# Residue replacements in a minibinder against a DUF6314 family protein

The target is a DUF6314 family protein from Actinomycetes.

Target sequence: MERLPVHPVRDLFCYLRGTWRTTRSLLDRATGTTGTFTGMTIVGPDGARLSWHEEGRISWAGHDGTATRDYFLAPGTDPASALVVFPDGRPFHPLDLAAGSWTAQHLCSPDTYDVHYRAAGADELHIEWSVNGPHKDLLLRSVLTRKGIAE

Starting binder sequence: MKERVEVYFPNLEELVANFLAFLELPEELREKFGLSPDEVSVSINNNKVSLEFPPIEEVKKYVEEFLKRRFER

Modelled complex:
Amino acid sequence: MERLPVHPVRDLFCYLRGTWRTTRSLLDRATGTTGTFTGMTIVGPDGARLSWHEEGRISWAGHDGTATRDYFLAPGTDPASALVVFPDGRPFHPLDLAAGSWTAQHLCSPDTYDVHYRAAGADELHIEWSVNGPHKDLLLRSVLTRKGIAE
Amino acid sequence: MKERVEVYFPNLEELVANFLAFLELPEELREKFGLSPDEVSVSINNNKVSLEFPPIEEVKKYVEEFLKRRFER
Repeated sequence: MERLPVHPVRDLFCYLRGTWRTTRSLLDRATGTTGTFTGMTIVGPDGARLSWHEEGRISWAGHDGTATRDYFLAPGTDPASALVVFPDGRPFHPLDLAAGSWTAQHLCSPDTYDVHYRAAGADELHIEWSVNGPHKDLLLRSVLTRKGIAE
Repeated sequence: MKERVEVYFPNLEELVANFLAFLELPEELREKFGLSPDEVSVSINNNKVSLEFPPIEEVKKYVEEFLKRRFER
């Protein structure tokens, strides 16, 4: 019997704001190819929204380089919820961490993007993306640790 | 002098998902045109996947056709 810890989040914007050390494993399930992303996730105010900016180094299939990712979070119907949107404002997926975990899906035909969030503590957030499609079978597992924690 | 083409992927999921398809191309070019390993390179930087190859018309046309076939619909 094993249950991973969850940390209910009452105020999502307050929880997410700040800088997070980010490590991510990358797996192509079809070929077994693995990789990593190591960097930072910076979450800051953007008017009524939060900006979500990732930057770091990616090592994938024997190649090494830099990569970034940007989203925004629009306020949801309560403090624990938000709508994650692309930089152009299109909806990506809802997010609600009131229970400390959350699952959502984004359809981008012919591909399906499934995400699982787990707040493991006040300073630790896990995010898992599963991307499935005719030419894609990917698993991305991220651990975000709030910067400024000892170590 | 080398030719260079770049494809931009605005998010990490698309970058990671499509990078492996790009890796098929260096092998195809080596096989089809007899290029040496150091004549074709693929790299990632700033969410762009870049391919460098010799300035040979037939190679360039093959690369353009490959990209259309795999990434443009």

All structures and effects on binding described here are computed predictions, not laboratory measurements.

## Round 1

Binder L23, in the first helix, rests against target H63. If we introduce L to E at position 23, predicted binding loosens. The variant cannot be placed reliably on the target; a charge may suit this contact less than a nonpolar side chain does. The starting design remains the incumbent, the best so far.

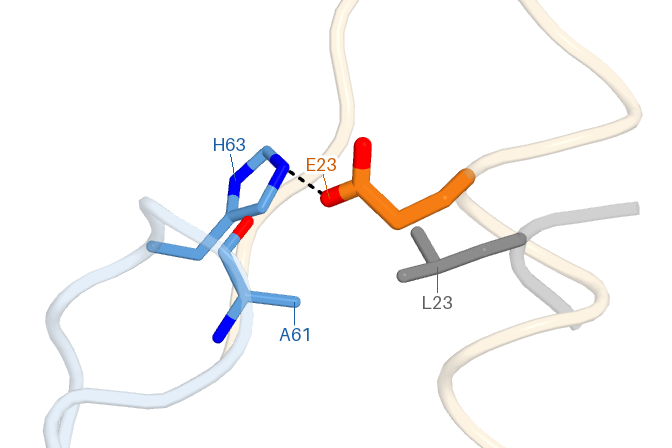
L to E at position 23, with the old side chain gray, the new one orange, and target A61 and H63 blue. Dashes in these pictures mark polar contacts in a single prediction; the text counts only contacts that most of the models share.

## Round 2

The replacements are L to Y at position 12, F to I at 19, N to D at 46 and R to E at 69. Binder L12 touches target R24, R69 and L140, F19 touches target W60 and H63, and N46 hydrogen-bonds to target T66. The binder's own R69 has no stable contact.

This binder is predicted to engage the target less tightly than the incumbent. Its position is uncertain, and no single replacement can be blamed.

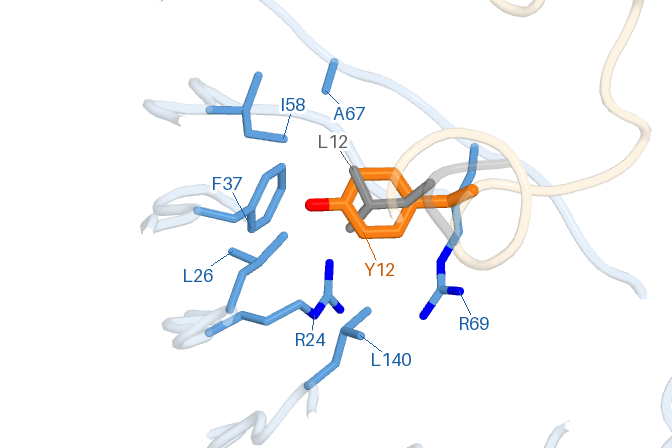
L to Y at position 12, with target R24, F37, R69 and L140.

## Round 3

L to A at position 12 shortens the side chain facing target R24, R69 and L140. Taken alone, this variant is expected to bind less tightly than the incumbent. No dependable contacts emerge, but alanine probably leaves this space underfilled.

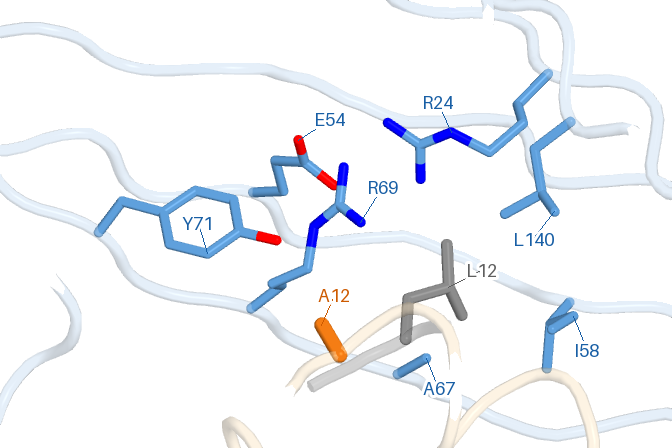
L to A at position 12, with target R24, R69 and L140.

## Round 4

E to K at position 13 replaces a glutamate that forms a salt bridge with target R69, hydrogen-bonds to Y71 and W129, and touches Y113, V131 and L140. Binding is expected to decrease relative to the incumbent. The complex is unresolved, but lysine would plausibly repel target R69 and cannot accept those hydrogen bonds.

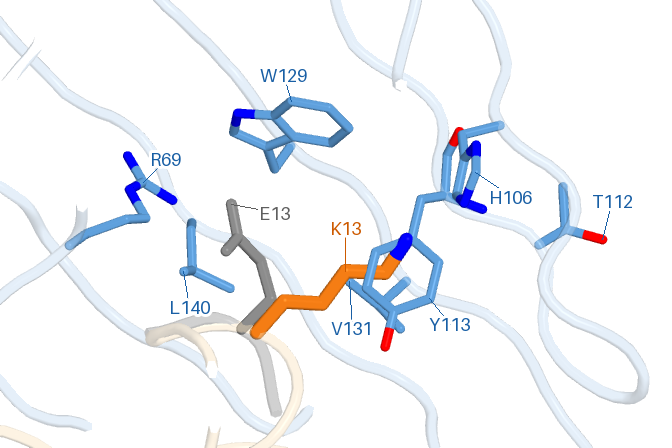
E to K at position 13, overlaid on the earlier pose, with target R69, Y113 and W129.

## Round 5

L to D at position 12 makes the residue beside target R24, R69 and L140 acidic. Predicted binding trails the incumbent's, with no clear placement. Despite the nearby arginines, this site seems to need nonpolar bulk more than negative charge.

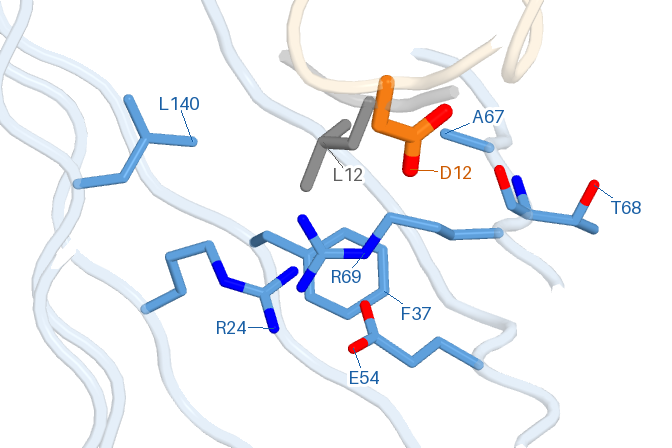
L to D at position 12, overlaid on the earlier pose, with target R24, R69 and L140.

## Round 6

Binder N47, in a loop, touches target T68 and hydrogen-bonds to its backbone. If we introduce N to T at position 47, modelled binding loosens. The new contacts are unknown, though threonine may be too short to keep that bond.

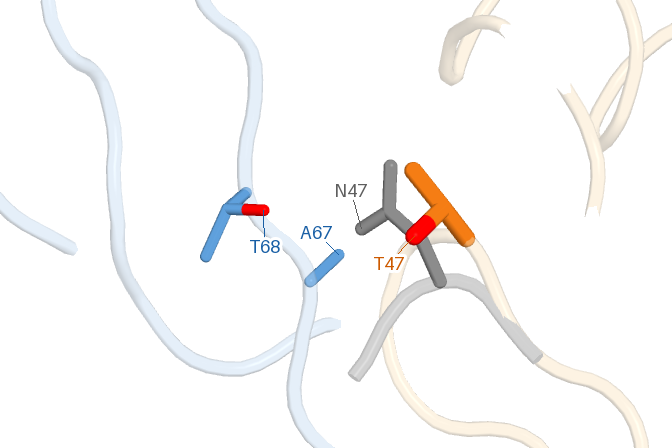
N to T at position 47, overlaid on the earlier pose, with target A67 and T68.

## Round 7

N to Y at position 46 alters a loop residue whose backbone pairs with that of target T66. The resulting binder is predicted to engage less tightly than the incumbent. Its arrangement is uncertain; the bulky ring may disfavor the loop shape needed for pairing.

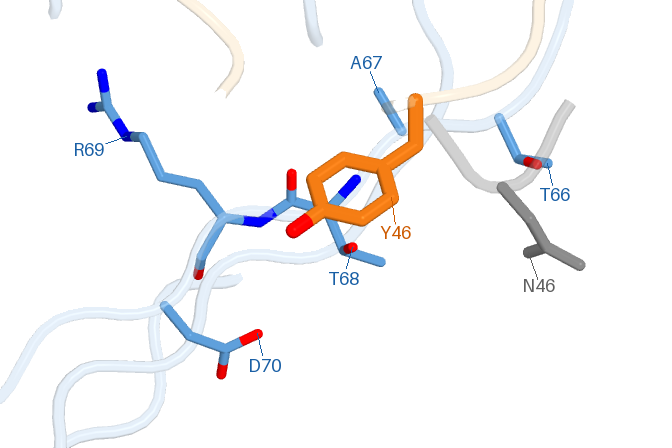
N to Y at position 46, overlaid on the earlier pose, with target T66, A67 and T68.

## Round 8

V to A at position 16 accompanies I to V at 44. Binder V16 touches target L26, W60 and L138, with a backbone hydrogen bond to W60, while I44, in the second strand, touches target I58.

This variant is expected to bind less tightly than the incumbent. It has no reliable placement, and either truncation could cost hydrophobic contact.

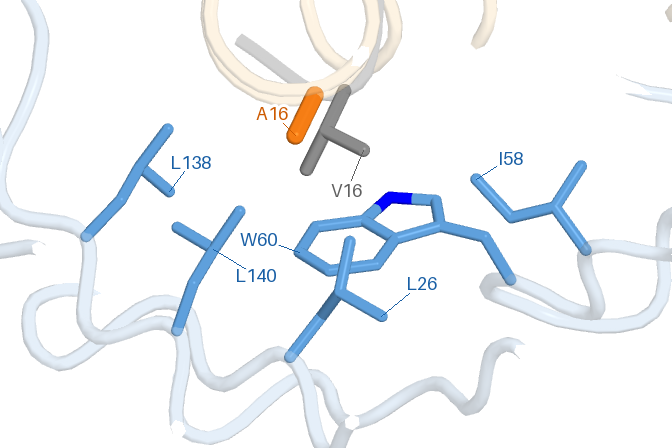
V to A at position 16, with target L26, W60 and L138.

## Round 9

I to P at position 44 changes the same strand residue beside target I58. Binding is expected to fall below the incumbent's. The contacts cannot be assigned, but proline lacks a backbone amide hydrogen and may distort the strand.

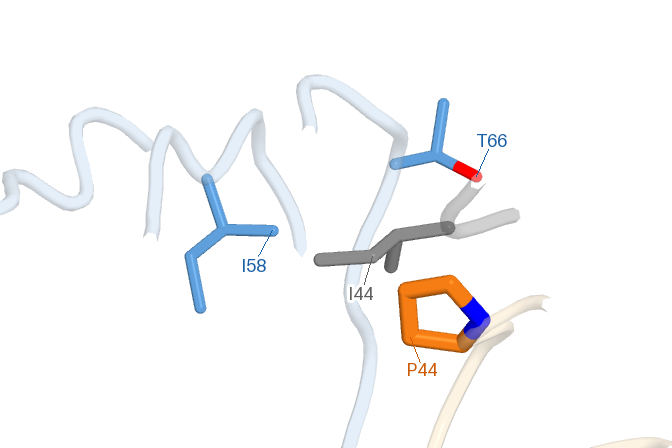
I to P at position 44, with target I58 and T66.

## Round 10

L to M at position 12 comes with E to D at 14. Binder L12 lies against target R24, R69 and L140, while E14 only grazes target Y113. Predicted binding surpasses the incumbent's, and both replacements are carried forward.

M12 touches target F37 and R69, and D14 gains a hydrogen bond to target Y113 and a salt bridge with K136. Binder N11 loses its packing against target R69. Methionine's flexibility, the new polar bonds or both could be responsible.

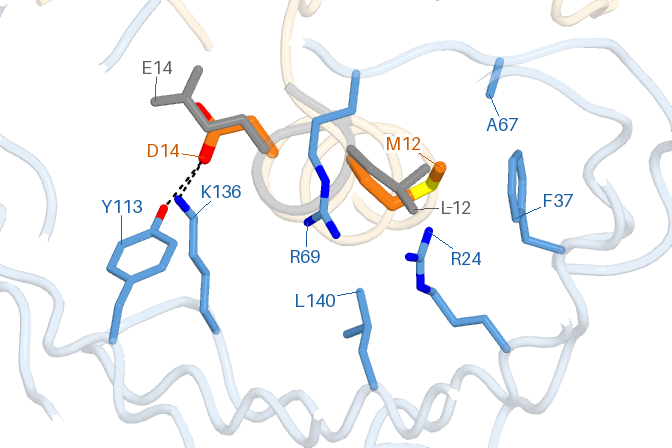
L to M at position 12 and E to D at 14, with target F37, R69, Y113 and K136.

## Round 11

Binder N46 makes backbone hydrogen bonds with target T66. If we introduce N to D at position 46 alone, predicted binding tightens, giving a new incumbent.

Those bonds persist, binder N47 adds a hydrogen bond to target T68, and binder E13 reaches target L138. Aspartate, similar in size to asparagine, may settle the loop, although its own contacts do not explain the gain.

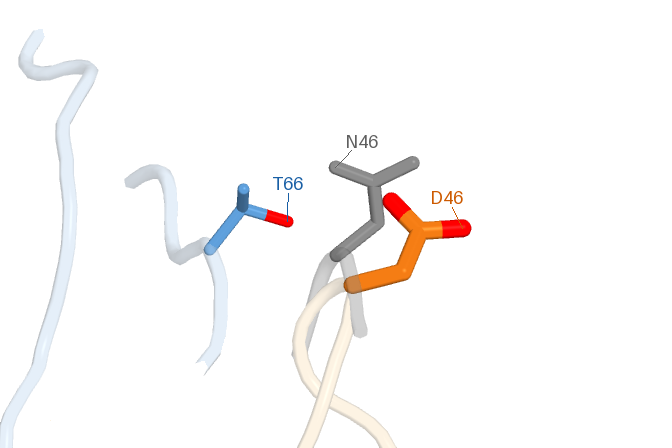
N to D at position 46, with target T66.

## Round 12

The replacements are M to K at position 12, D to P at 14, F to I at 19 and R to Y at 70. Binder M12 touches target F37 and R69, and D14 bonds to target Y113 and K136 near the like-charged D111. Binder F19 meets target W60, A61 and H63, and R70 meets target H135.

This binder is predicted to engage far less tightly than the incumbent, with no trustworthy complex. Charge at 12, a helix-disrupting proline and the lost ring at 19 are all possible causes.

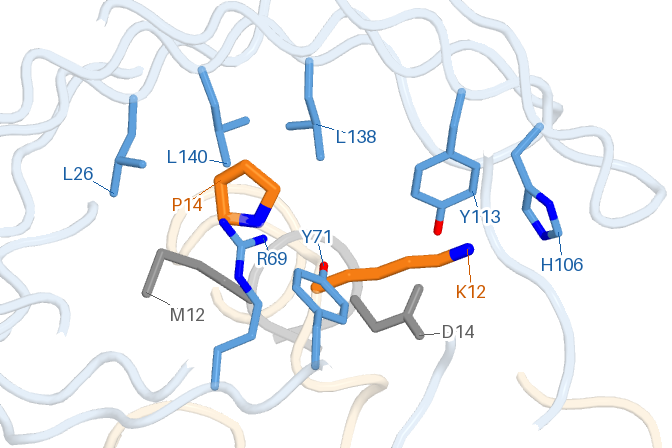
M to K at position 12 and D to P at 14, overlaid on the earlier pose, with target R69, Y113 and L140.

## Round 13

This round combines L to M at position 15, F to L at 19, L to I at 23 and I to M at 44. Binder L15 grazes target I58 and A67, and L23 grazes target A61 and H63. Binder F19 rests on target W60, A61 and H63, and I44 on target I58 and H63.

The variant is expected to bind far less tightly than the incumbent. Its contacts are undetermined; several hydrophobic shape changes together may spoil the fit around target W60 and H63.

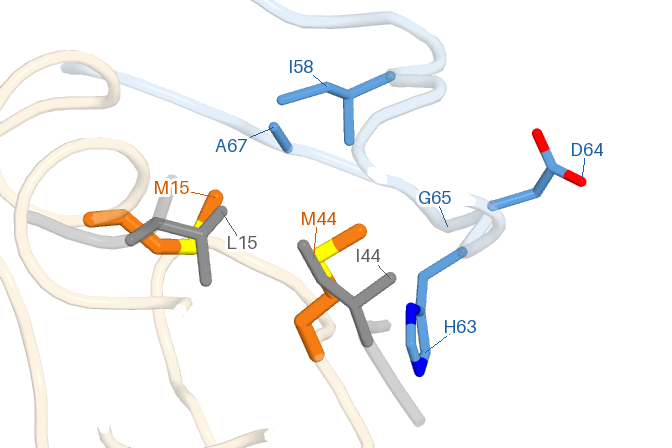
I to M at position 44 and L to M at 15, with target I58, H63 and A67.

## Round 14

V to I at position 16 enlarges a residue that touches target W60 and L138 and has a backbone hydrogen bond with W60. Binding is expected to increase relative to the incumbent, and the replacement is kept.

I16 retains these contacts and also reaches target L26, while binder M12 loses target R69. The extra carbon probably fills this hydrophobic patch more completely.

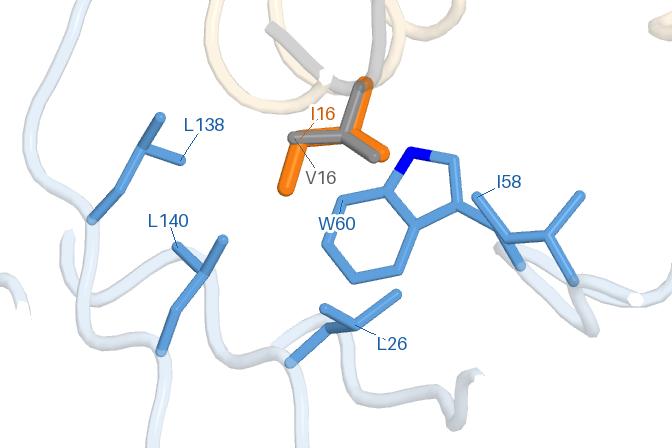
V to I at position 16, with target L26, W60 and L138.

## Round 15

The replacements are L to F at position 15, I to F at 16, L to E at 23 and R to K at 73. Binder I16 sits against target L26, W60 and L138. The others make only glancing contact: L15 with target I58 and A67, L23 with target A61 and H63, and R73 with target P110.

Predicted binding trails the incumbent's by a wide margin, and placement is unreliable. The rings may crowd the interface, and E23 is already unfavorable alone.

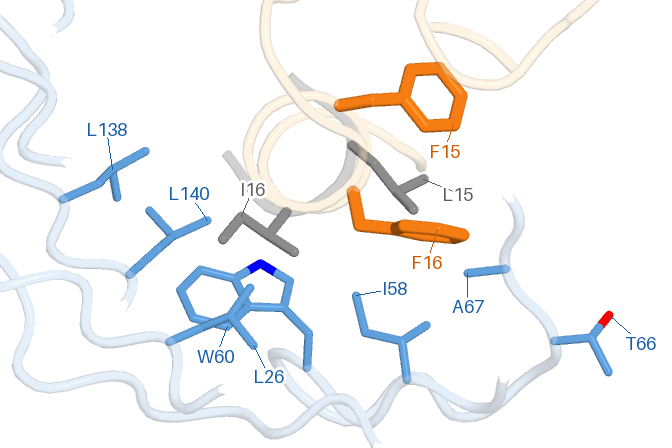
I to F at position 16 and L to F at 15, with target L26, I58, W60 and L138.

## Round 16

This round combines N to D at position 11, E to K at 24, N to D at 45 and R to F at 70. Binder N11 grazes target R69, Y71 and F86, and E24 has no stable contact. Binder N45 hydrogen-bonds to target T66, and R70 touches target H135.

If we introduce these replacements, predicted binding tightens, so all are kept. Contacts at 11 and 24 are unchanged, D45 keeps its bonds and adds target G65, and F70 leaves target H135. Binder R73 now hydrogen-bonds to H135, and binder V42 gains a backbone hydrogen bond with target H63. Binder D14 is no longer close to target D111, and I44 loses target I58. The gain may reflect this broader adjustment and cannot be assigned to one replacement.

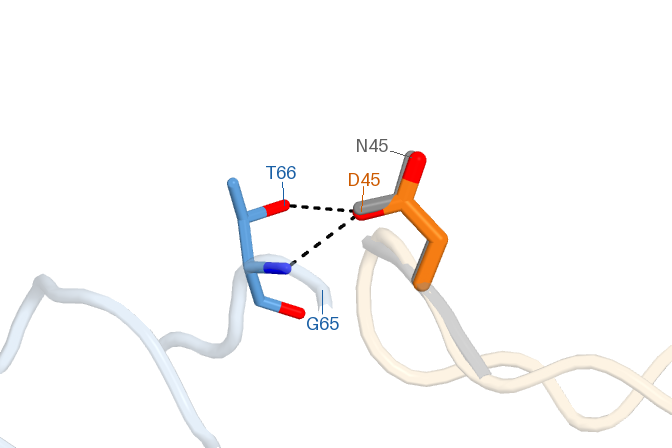
N to D at position 45, with target G65 and T66.

## What the predictions favor

The round 16 design is the best overall, with a confidently modelled interface and far better predicted binding than the start. It carries D11, M12, D14, I16, K24, D45, D46 and F70.

Final binder sequence: MKERVEVYFPDMEDLIANFLAFLKLPEELREKFGLSPDEVSVSIDDNKVSLEFPPIEEVKKYVEEFLKRFFER

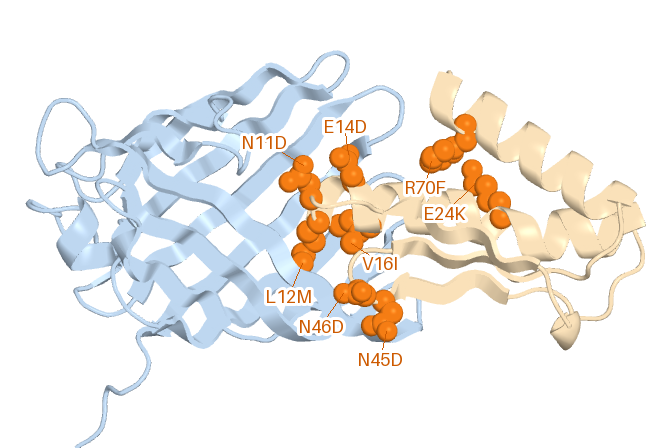
The final complex, with the target pale blue, the binder pale orange and side chains that differ from the start as orange spheres.

The predictions favor a nonpolar face on the binder's first helix: methionine or leucine at 12 against target R24 and L140, and isoleucine at 16 against target L26, W60 and L138. Binder F19 and L20 also cover target W60, though F19 is changed only in combinations and L20 is untested. Acidic residues at 13 and 14 pair with target R69 and K136, respectively.

The binder's second strand and following loop supply another anchor. V42 and I44 meet target H63, while the compact polar residues D45, D46 and N47 hydrogen-bond to target T66 and T68.

The predictions disfavor alanine or aspartate at 12, lysine at 13, glutamate at 23, proline at 44, tyrosine at 46 and threonine at 47. Combined replacements also suggest avoiding tyrosine or lysine at 12, proline at 14, and alanine or phenylalanine at 16.